The target is a NUDIX hydrolase from Streptomyces: MDTDVRTRVSAYAIAVDDDRLLLARLSAASPVFAPGLWHLPGGGIDPGEQPVEALARELREETGLELSAARLPDARSYGARRHGVSWHLTALFYAVDLPRGAPVVTETDGSTDAAVWVPLADLRTSTLSPAAADAVRMLGSRSGHHE

The starting design is a 63-residue minibinder: MKVIKLTREELKELSSQDFDEKRDFRHEGEGRGVLLFIKNGELAAVVQLDEEAELFNAFIFDQ

In silico complex, binder last:
Amino acid sequence: MDTDVRTRVSAYAIAVDDDRLLLARLSAASPVFAPGLWHLPGGGIDPGEQPVEALARELREETGLELSAARLPDARSYGARRHGVSWHLTALFYAVDLPRGAPVVTETDGSTDAAVWVPLADLRTSTLSPAAADAVRMLGSRSGHHE
Amino acid sequence: MKVIKLTREELKELSSQDFDEKRDFRHEGEGRGVLLFIKNGELAAVVQLDEEAELFNAFIFDQ
């Protein structure tokens, strides 16, 4: 009888500017991934919401930045277990355009406690959520060659 | 977004419909994946794949 797995579909932003990736640090309120990991801005899509609407809402809350464009998603599924709850999560990865500016977390008591543009060269997989790590791999594949 | 559960037969029926594009993202070693169904340039549905599941979660978006 203990076979319930909670499900979630989330929209996440892959925003790159000047060789920096926008990341959001998970707070103690994070329900799925461990606090302190660097994650992508975004979150769950609410009932009645379109994916891009959810993405825009989450970006405002987590970074204070306004979404200007989003392009057709890539996607991944994850299994996760935290606090005795099993999750089947699907992440929709949107390549986005955001205005330039310093991000500011505007939500209180939310799952994100910091937002920062991090140089791609400084990223370390051990500090990233599974979804953020996959996004970094996607960026490596898409940019192709090192000079 | 509307969430429904599909049987394997219902998933086959959905997959046979005339979408503009279908994208299949399967992950090695976990028996999980995701199908994206695209119509009119927008995401119309997401289906979570799990080889161990009897029912498939489908997330339907209004067009």

The site is largely a face of the target's strands, where nonpolar V9, A75 and L92 lie among polar T7, S77, H88 and T90. Target I45 and P51 form a hydrophobic patch, while target L72, D74 and R76 offer a mix of nonpolar and charged side chains. The binder meets this surface with its own strands and loops. Below, residues belong to the binder unless marked as the target's. All structures and binding effects here are computed, not measured.

## Candidate 1: Q48E and N57K

Should Q48E and N57K be adopted, the target is predicted to be held more weakly. In strand 4, Q48 hydrogen-bonds to target T90 and the backbone of target H88, whereas glutamate only grazes them. Position 57 touches target T7 either way, so the likelier cause is the exchange of an amide for a carboxylate, which cannot donate a hydrogen bond.

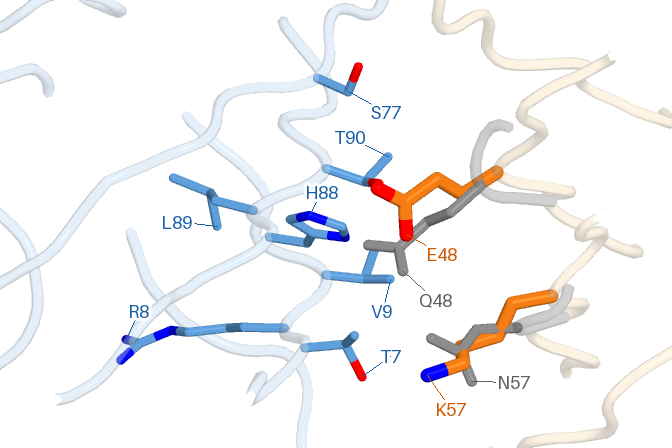
Q48E and N57K near target T7, H88 and T90, with old side chains gray, new ones orange and target residues blue. Dashes in these pictures mark polar contacts in a single prediction; a bond that most other predictions lack is treated as absent in the text.

## Candidate 2: L49E and F61Q

For the L49E, F61Q variant, predicted affinity declines sharply. F61, in strand 5, covers target I45 and P51, and glutamine gives up both. L49 only skims target H88 to begin with, which points to the uncovered hydrophobic patch as the main cost.

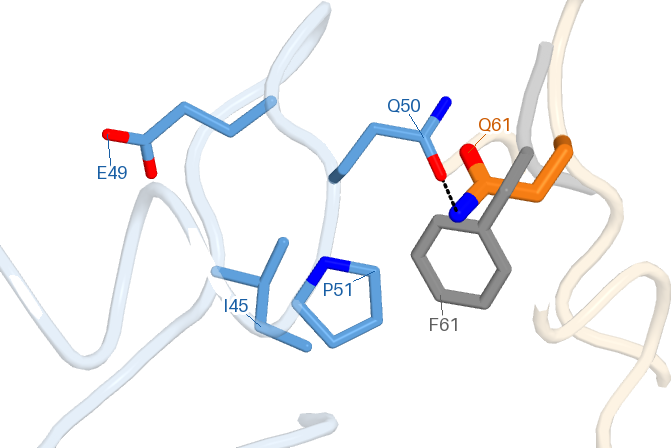
F61Q beside target I45, E49, Q50 and P51.

## Candidate 3: L49I and F61D

Against the target, the L49I, F61D variant is expected to perform far worse than the running best. Aspartate also abandons target I45 and P51, and the neighboring D62 loses its backbone hydrogen bond to target Q50. With a conservative change at 49, suspicion again falls on a polar residue at 61.

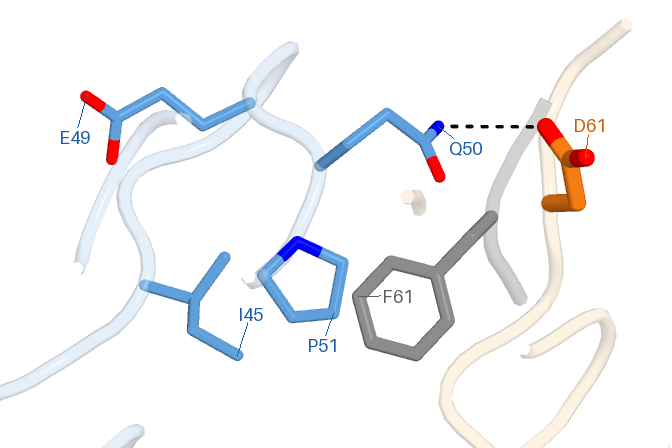
F61D with target I45, Q50 and P51.

## Candidate 4: R23M, Q48M and F61L

With R23M, Q48M and F61L, the modelled hold on the target is much weaker. M23 loses arginine's hydrogen bond to the backbone of target P73. M48 lies against target H88 and T90 without bonding to them, and L61 reaches target P51 but not I45. Any of these losses may contribute.

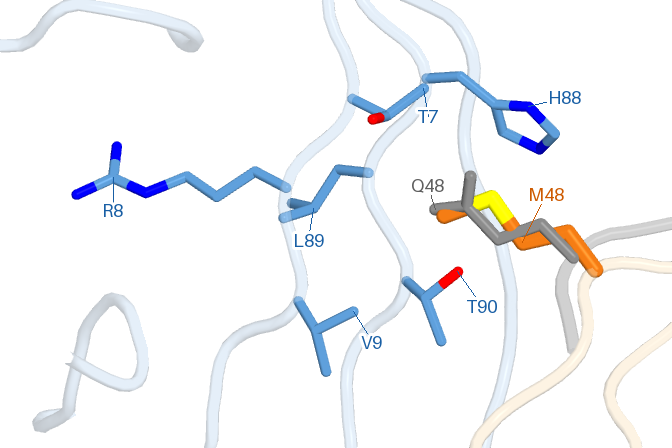
Q48M among target V9, H88 and T90.

## Candidate 5: L49K, N57H and F61W

For the L49K, N57H, F61W variant, computed affinity declines. Tryptophan spreads across target V9, I45, Q50 and P51 and bonds to the backbone of target E49. H57 stays on target T7, and K49 finds no lasting partner. However, H27 and G33 lose their hydrogen bonds to target S77, so the larger ring may come at the expense of fit elsewhere.

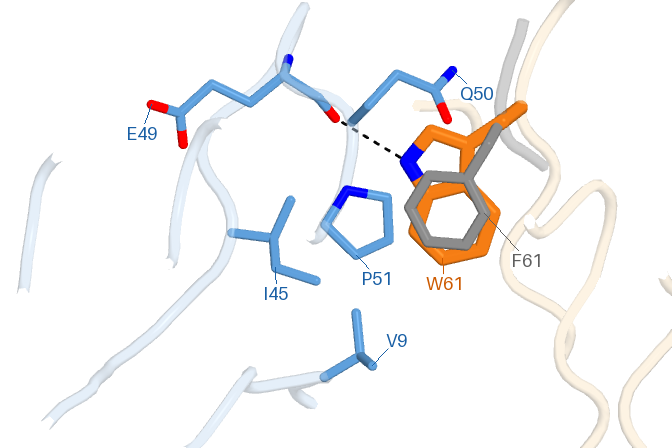
F61W beside target V9, I45, E49 and P51.

## Candidate 6: Q48I and F59Q

The Q48I, F59Q variant is predicted to perform far worse than the running best. The binder shifts on the site: I48 meets target P51 instead of H88 and T90, while Q59 leaves target V9 and bonds to target Y94. Reversing the polarity of both positions probably mismatches each with its original partners.

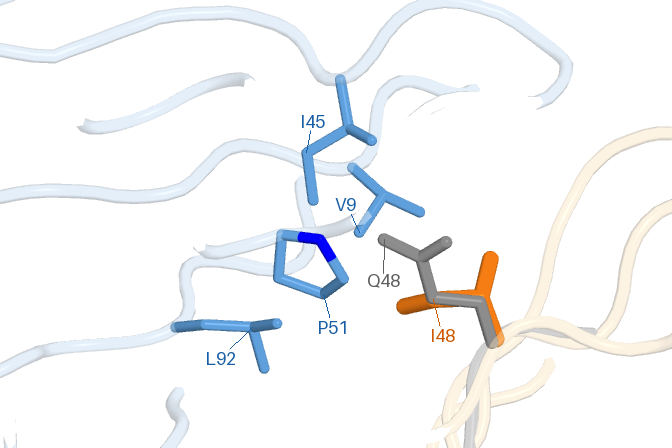
Q48I near target V9, I45, P51 and L92, with the old binder laid onto the new pose.

## Candidate 7: M1Q and F25K

Should M1Q and F25K be adopted, the target is expected to be held about as tightly. In its loop, K25 forms a salt bridge with target D74 but gives up phenylalanine's contact with target A75. Q1 still touches target I45, without the backbone bonds to target G48 and E49. Gains and losses seem to cancel, and the starting design remains the running best.

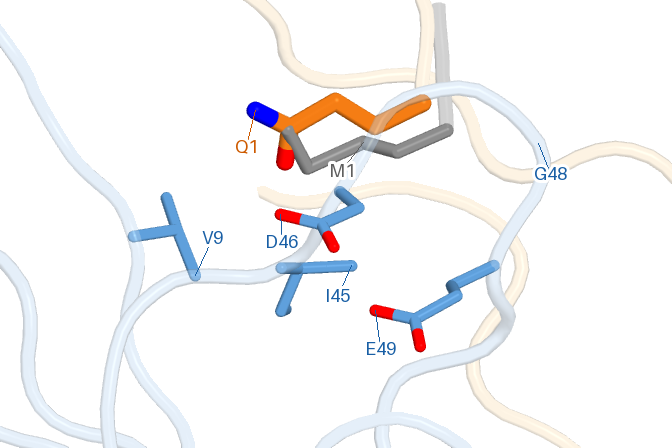
M1Q near target I45, G48 and E49.

## Candidate 8: M1Q, F25K and F59L

For the M1Q, F25K, F59L variant, predicted affinity improves. L59, in strand 5, touches target I45 as well as V9, and Q48 now rests against target V9 and T90. Q1 bonds to the backbone of target D46, and K25 pairs with target D74. Only F59L separates this from candidate 7, so leucine makes the difference in this background, perhaps by fitting better than a rigid ring. All three substitutions carry forward.

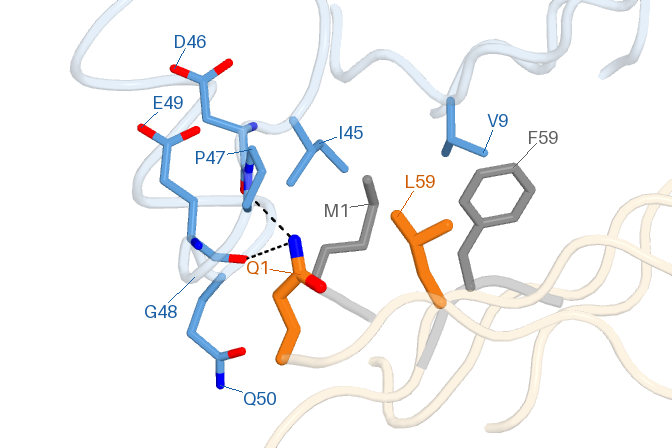
M1Q and F59L with target V9, I45, D46 and G48.

## Candidate 9: R23L and V46I

The R23L, V46I variant is computed to perform worse than the running best. Leucine cannot replace arginine's hydrogen bond to the backbone of target P73. I46, though larger than valine, loses contact with target L92, suggesting that shape matters at this strand 4 position.

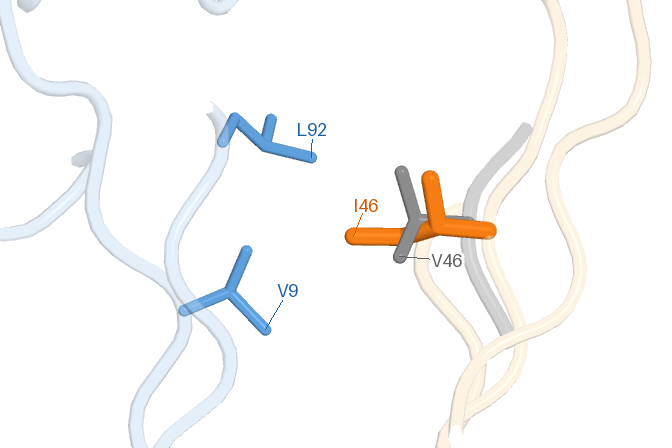
V46I beside target V9 and L92.

## Candidate 10: H27K and Q48A

Adopting H27K and Q48A is predicted to loosen the hold on the target. K27 loses histidine's hydrogen bond and close contact with target R76. Alanine removes the bonds from Q48 to target T90 and the backbone of target R8 and H88, again suggesting that the amide matters.

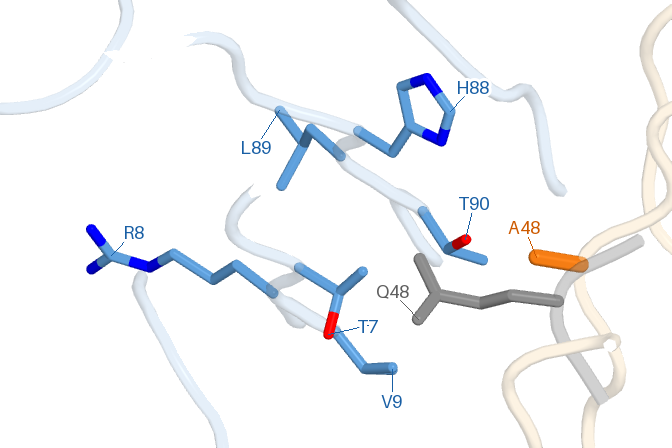
Q48A among target R8, V9, H88 and T90.

## Candidate 11: K5R and L59S

For the K5R, L59S variant, modelled affinity declines. Position 5 has little to do with the target in either form. Serine at 59 is the likelier cause, being too small and polar to replace leucine against target V9 and I45.

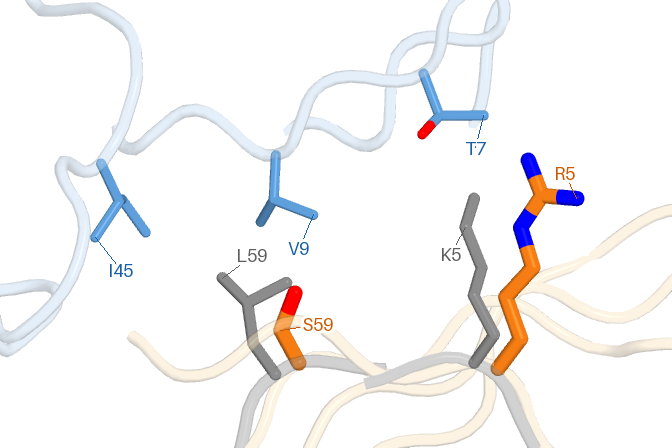
L59S and K5R with target T7, V9 and I45.

## Candidate 12: I38Q and E42R

The I38Q, E42R variant is expected to fall short of the running best. R42 gains a salt bridge with target E53, but Q38, in strand 3, gives up isoleucine's contact with target L72. The new charge pair apparently does not repay the lost hydrophobic packing.

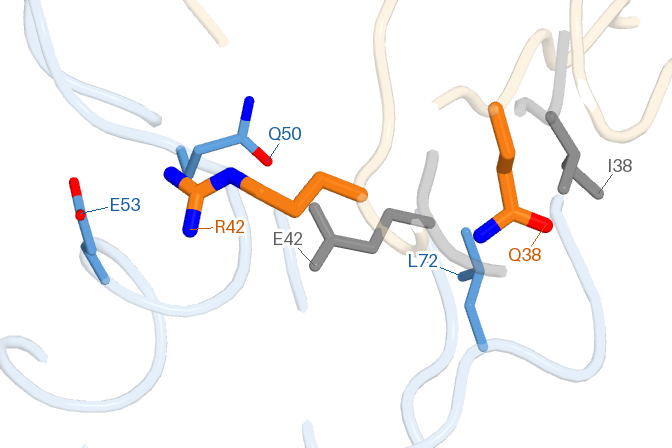
E42R and I38Q near target Q50, E53 and L72.

## Candidate 13: H27R and R32Y

Should H27R and R32Y be adopted, the target is predicted to be held more tightly. R27 stays against target R76 despite their like charges, adding a salt bridge to target D134 and a bond to the backbone of target S77. Y32 keeps the contact with target H88 and extends to target G79. Either substitution could account for the gain, and both join the running best.

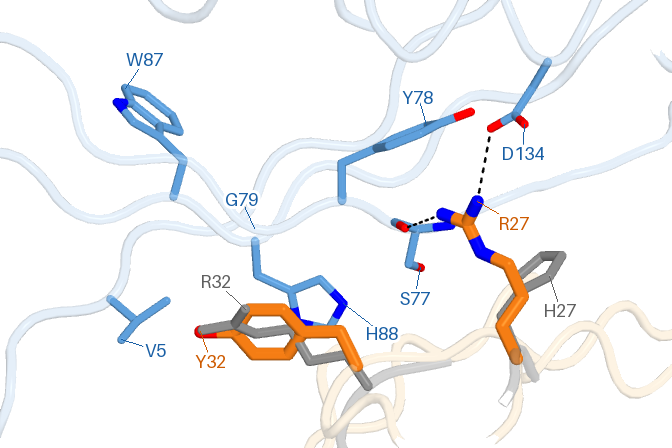
R32Y and H27R with target S77, G79, H88 and D134.

## Candidate 14: L36E and E52D

For the L36E, E52D variant, computed affinity falls steeply. The binder cannot be placed reliably, so its new contacts are unknown. Beforehand, L36 rests on target A75 while E52 has no regular partner, making a charge at the nonpolar strand 3 contact the probable cause.

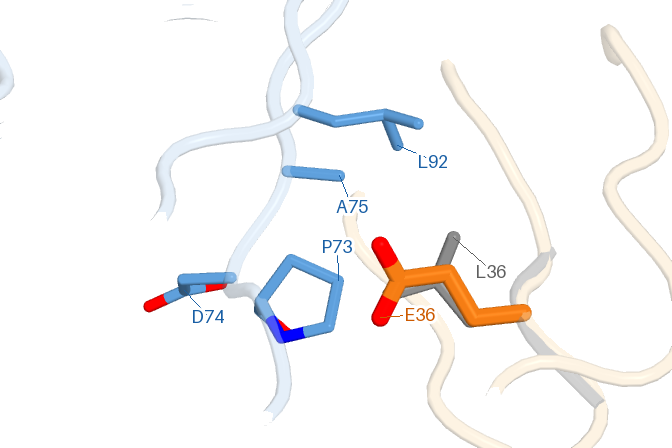
L36E near target P73, D74, A75 and L92, with the variant laid onto the earlier design's pose.

## Candidate 15: L49Y and L59V

Against the target, the L49Y, L59V variant is predicted to perform far worse than the running best. Y49 does not engage the surface, and the shorter V59 scarcely reaches target V9. Y32 also loses target G79 and H88, hinting at a disturbance beyond the substituted positions.

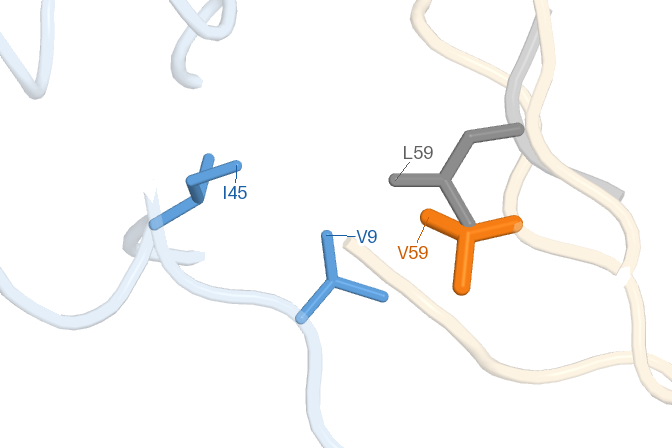
L59V beside target V9 and I45.

## Candidate 16: E30T, E42M and D62Y

With E30T, E42M and D62Y, the expected hold on the target is weaker. Y62 keeps the backbone bond to target Q50 but no longer nestles against it, and R27 loses its packing with target R76. Positions 30 and 42 are marginal before and after. These small changes do not clearly explain the result.

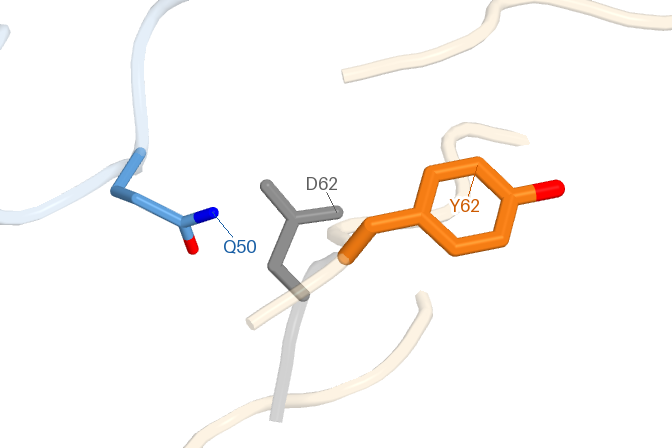
D62Y beside target Q50.

## Candidate 17: V34A and I38V

For the V34A, I38V variant, predicted affinity improves. Both strand 3 side chains shrink: V38 still meets target L72, while A34 gives up valine's packing with target A75, R76 and T90. Less bulk might let the strand settle more comfortably, but the contacts do not explain the gain. Both substitutions carry forward.

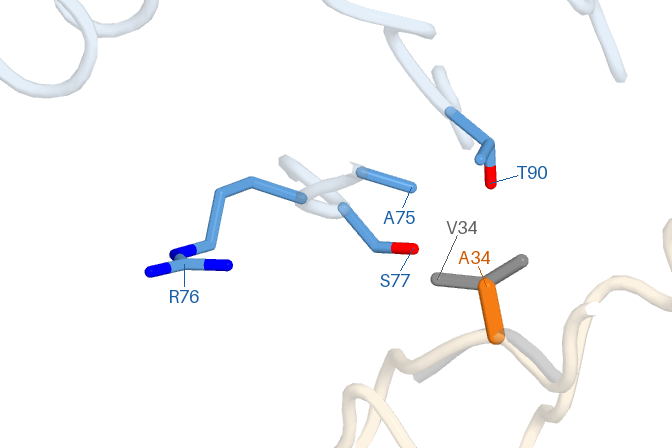
V34A among target A75, R76, S77 and T90.

## Candidate 18: E21F and L36Y

The E21F, L36Y variant is modelled as performing worse than the running best. F21 gains contact with target L72, and Y36 keeps target A75 while bonding to the backbone of target P73. Yet R23 loses target L72 and Y32 loses target Y78, so the added rings may displace useful contacts.

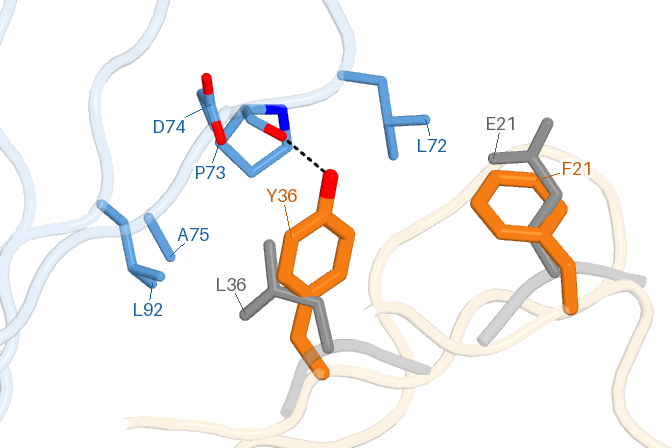
L36Y and E21F with target L72, P73 and A75.

## Candidate 19: K25F and Y32P

Should K25F and Y32P be adopted, the target is predicted to be held far more weakly. F25 forfeits the salt bridge to target D74, and P32 retains target H88 but loses Y78 and G79. Since F25K was part of a neutral pair in candidate 7, proline is the stronger suspect: it removes the aromatic ring and may distort strand 3.

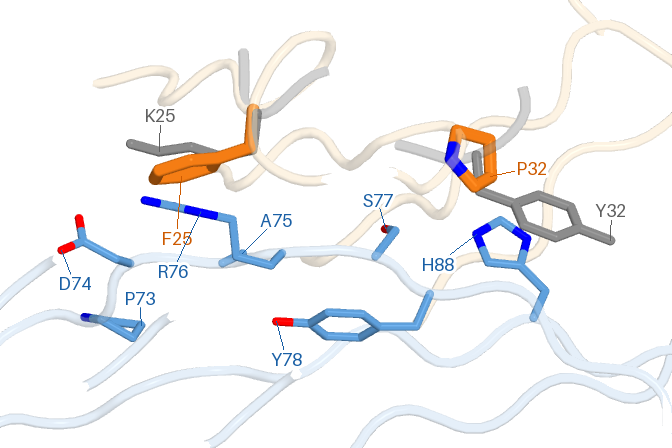
Y32P and K25F near target D74, A75, Y78 and H88.

## The final design and what the target wants

The overall best is candidate 17: QKVIKLTREELKELSSQDFDEKRDKRREGEGYGALLFVKNGELAAVVQLDEEAELFNALIFDQ

It carries M1Q, F25K, H27R, R32Y, V34A, I38V and F59L. Its predicted binding is far better than that of the starting design, and its interface is modelled with confidence.

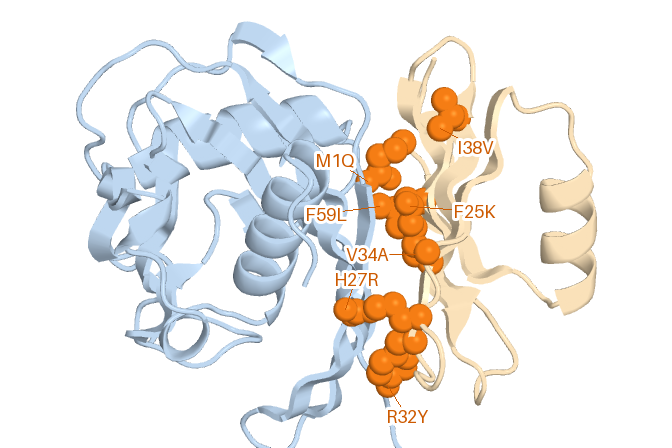
The final complex, with the target pale blue, the binder pale orange and side chains that differ from the start as orange spheres.

The predictions favor a nonpolar strand face with a polar anchor, Q48, which bonds to target T90 and the backbone of target R8 and H88. Around it, they favor leucine at 59 against target V9, phenylalanine at 61 against target P51, leucine at 36 against target A75 and valine at 46 against target L92, along with the small A34 and V38 pair. Toward the edges, they favor R23 beside target L72, positive side chains at 25 and 27 for target D74 and D134, and tyrosine at 32 across target Y78, G79 and H88.

Predicted binding suffers in candidates that replace Q48, put polar or charged residues at 36, 38, 59 or 61, shorten L59, or place proline at 32. Candidates with larger rings at 36 or 61 also fare worse, despite added contacts. Apart from F59L, these preferences are inferred from substitutions made together, so each remains provisional.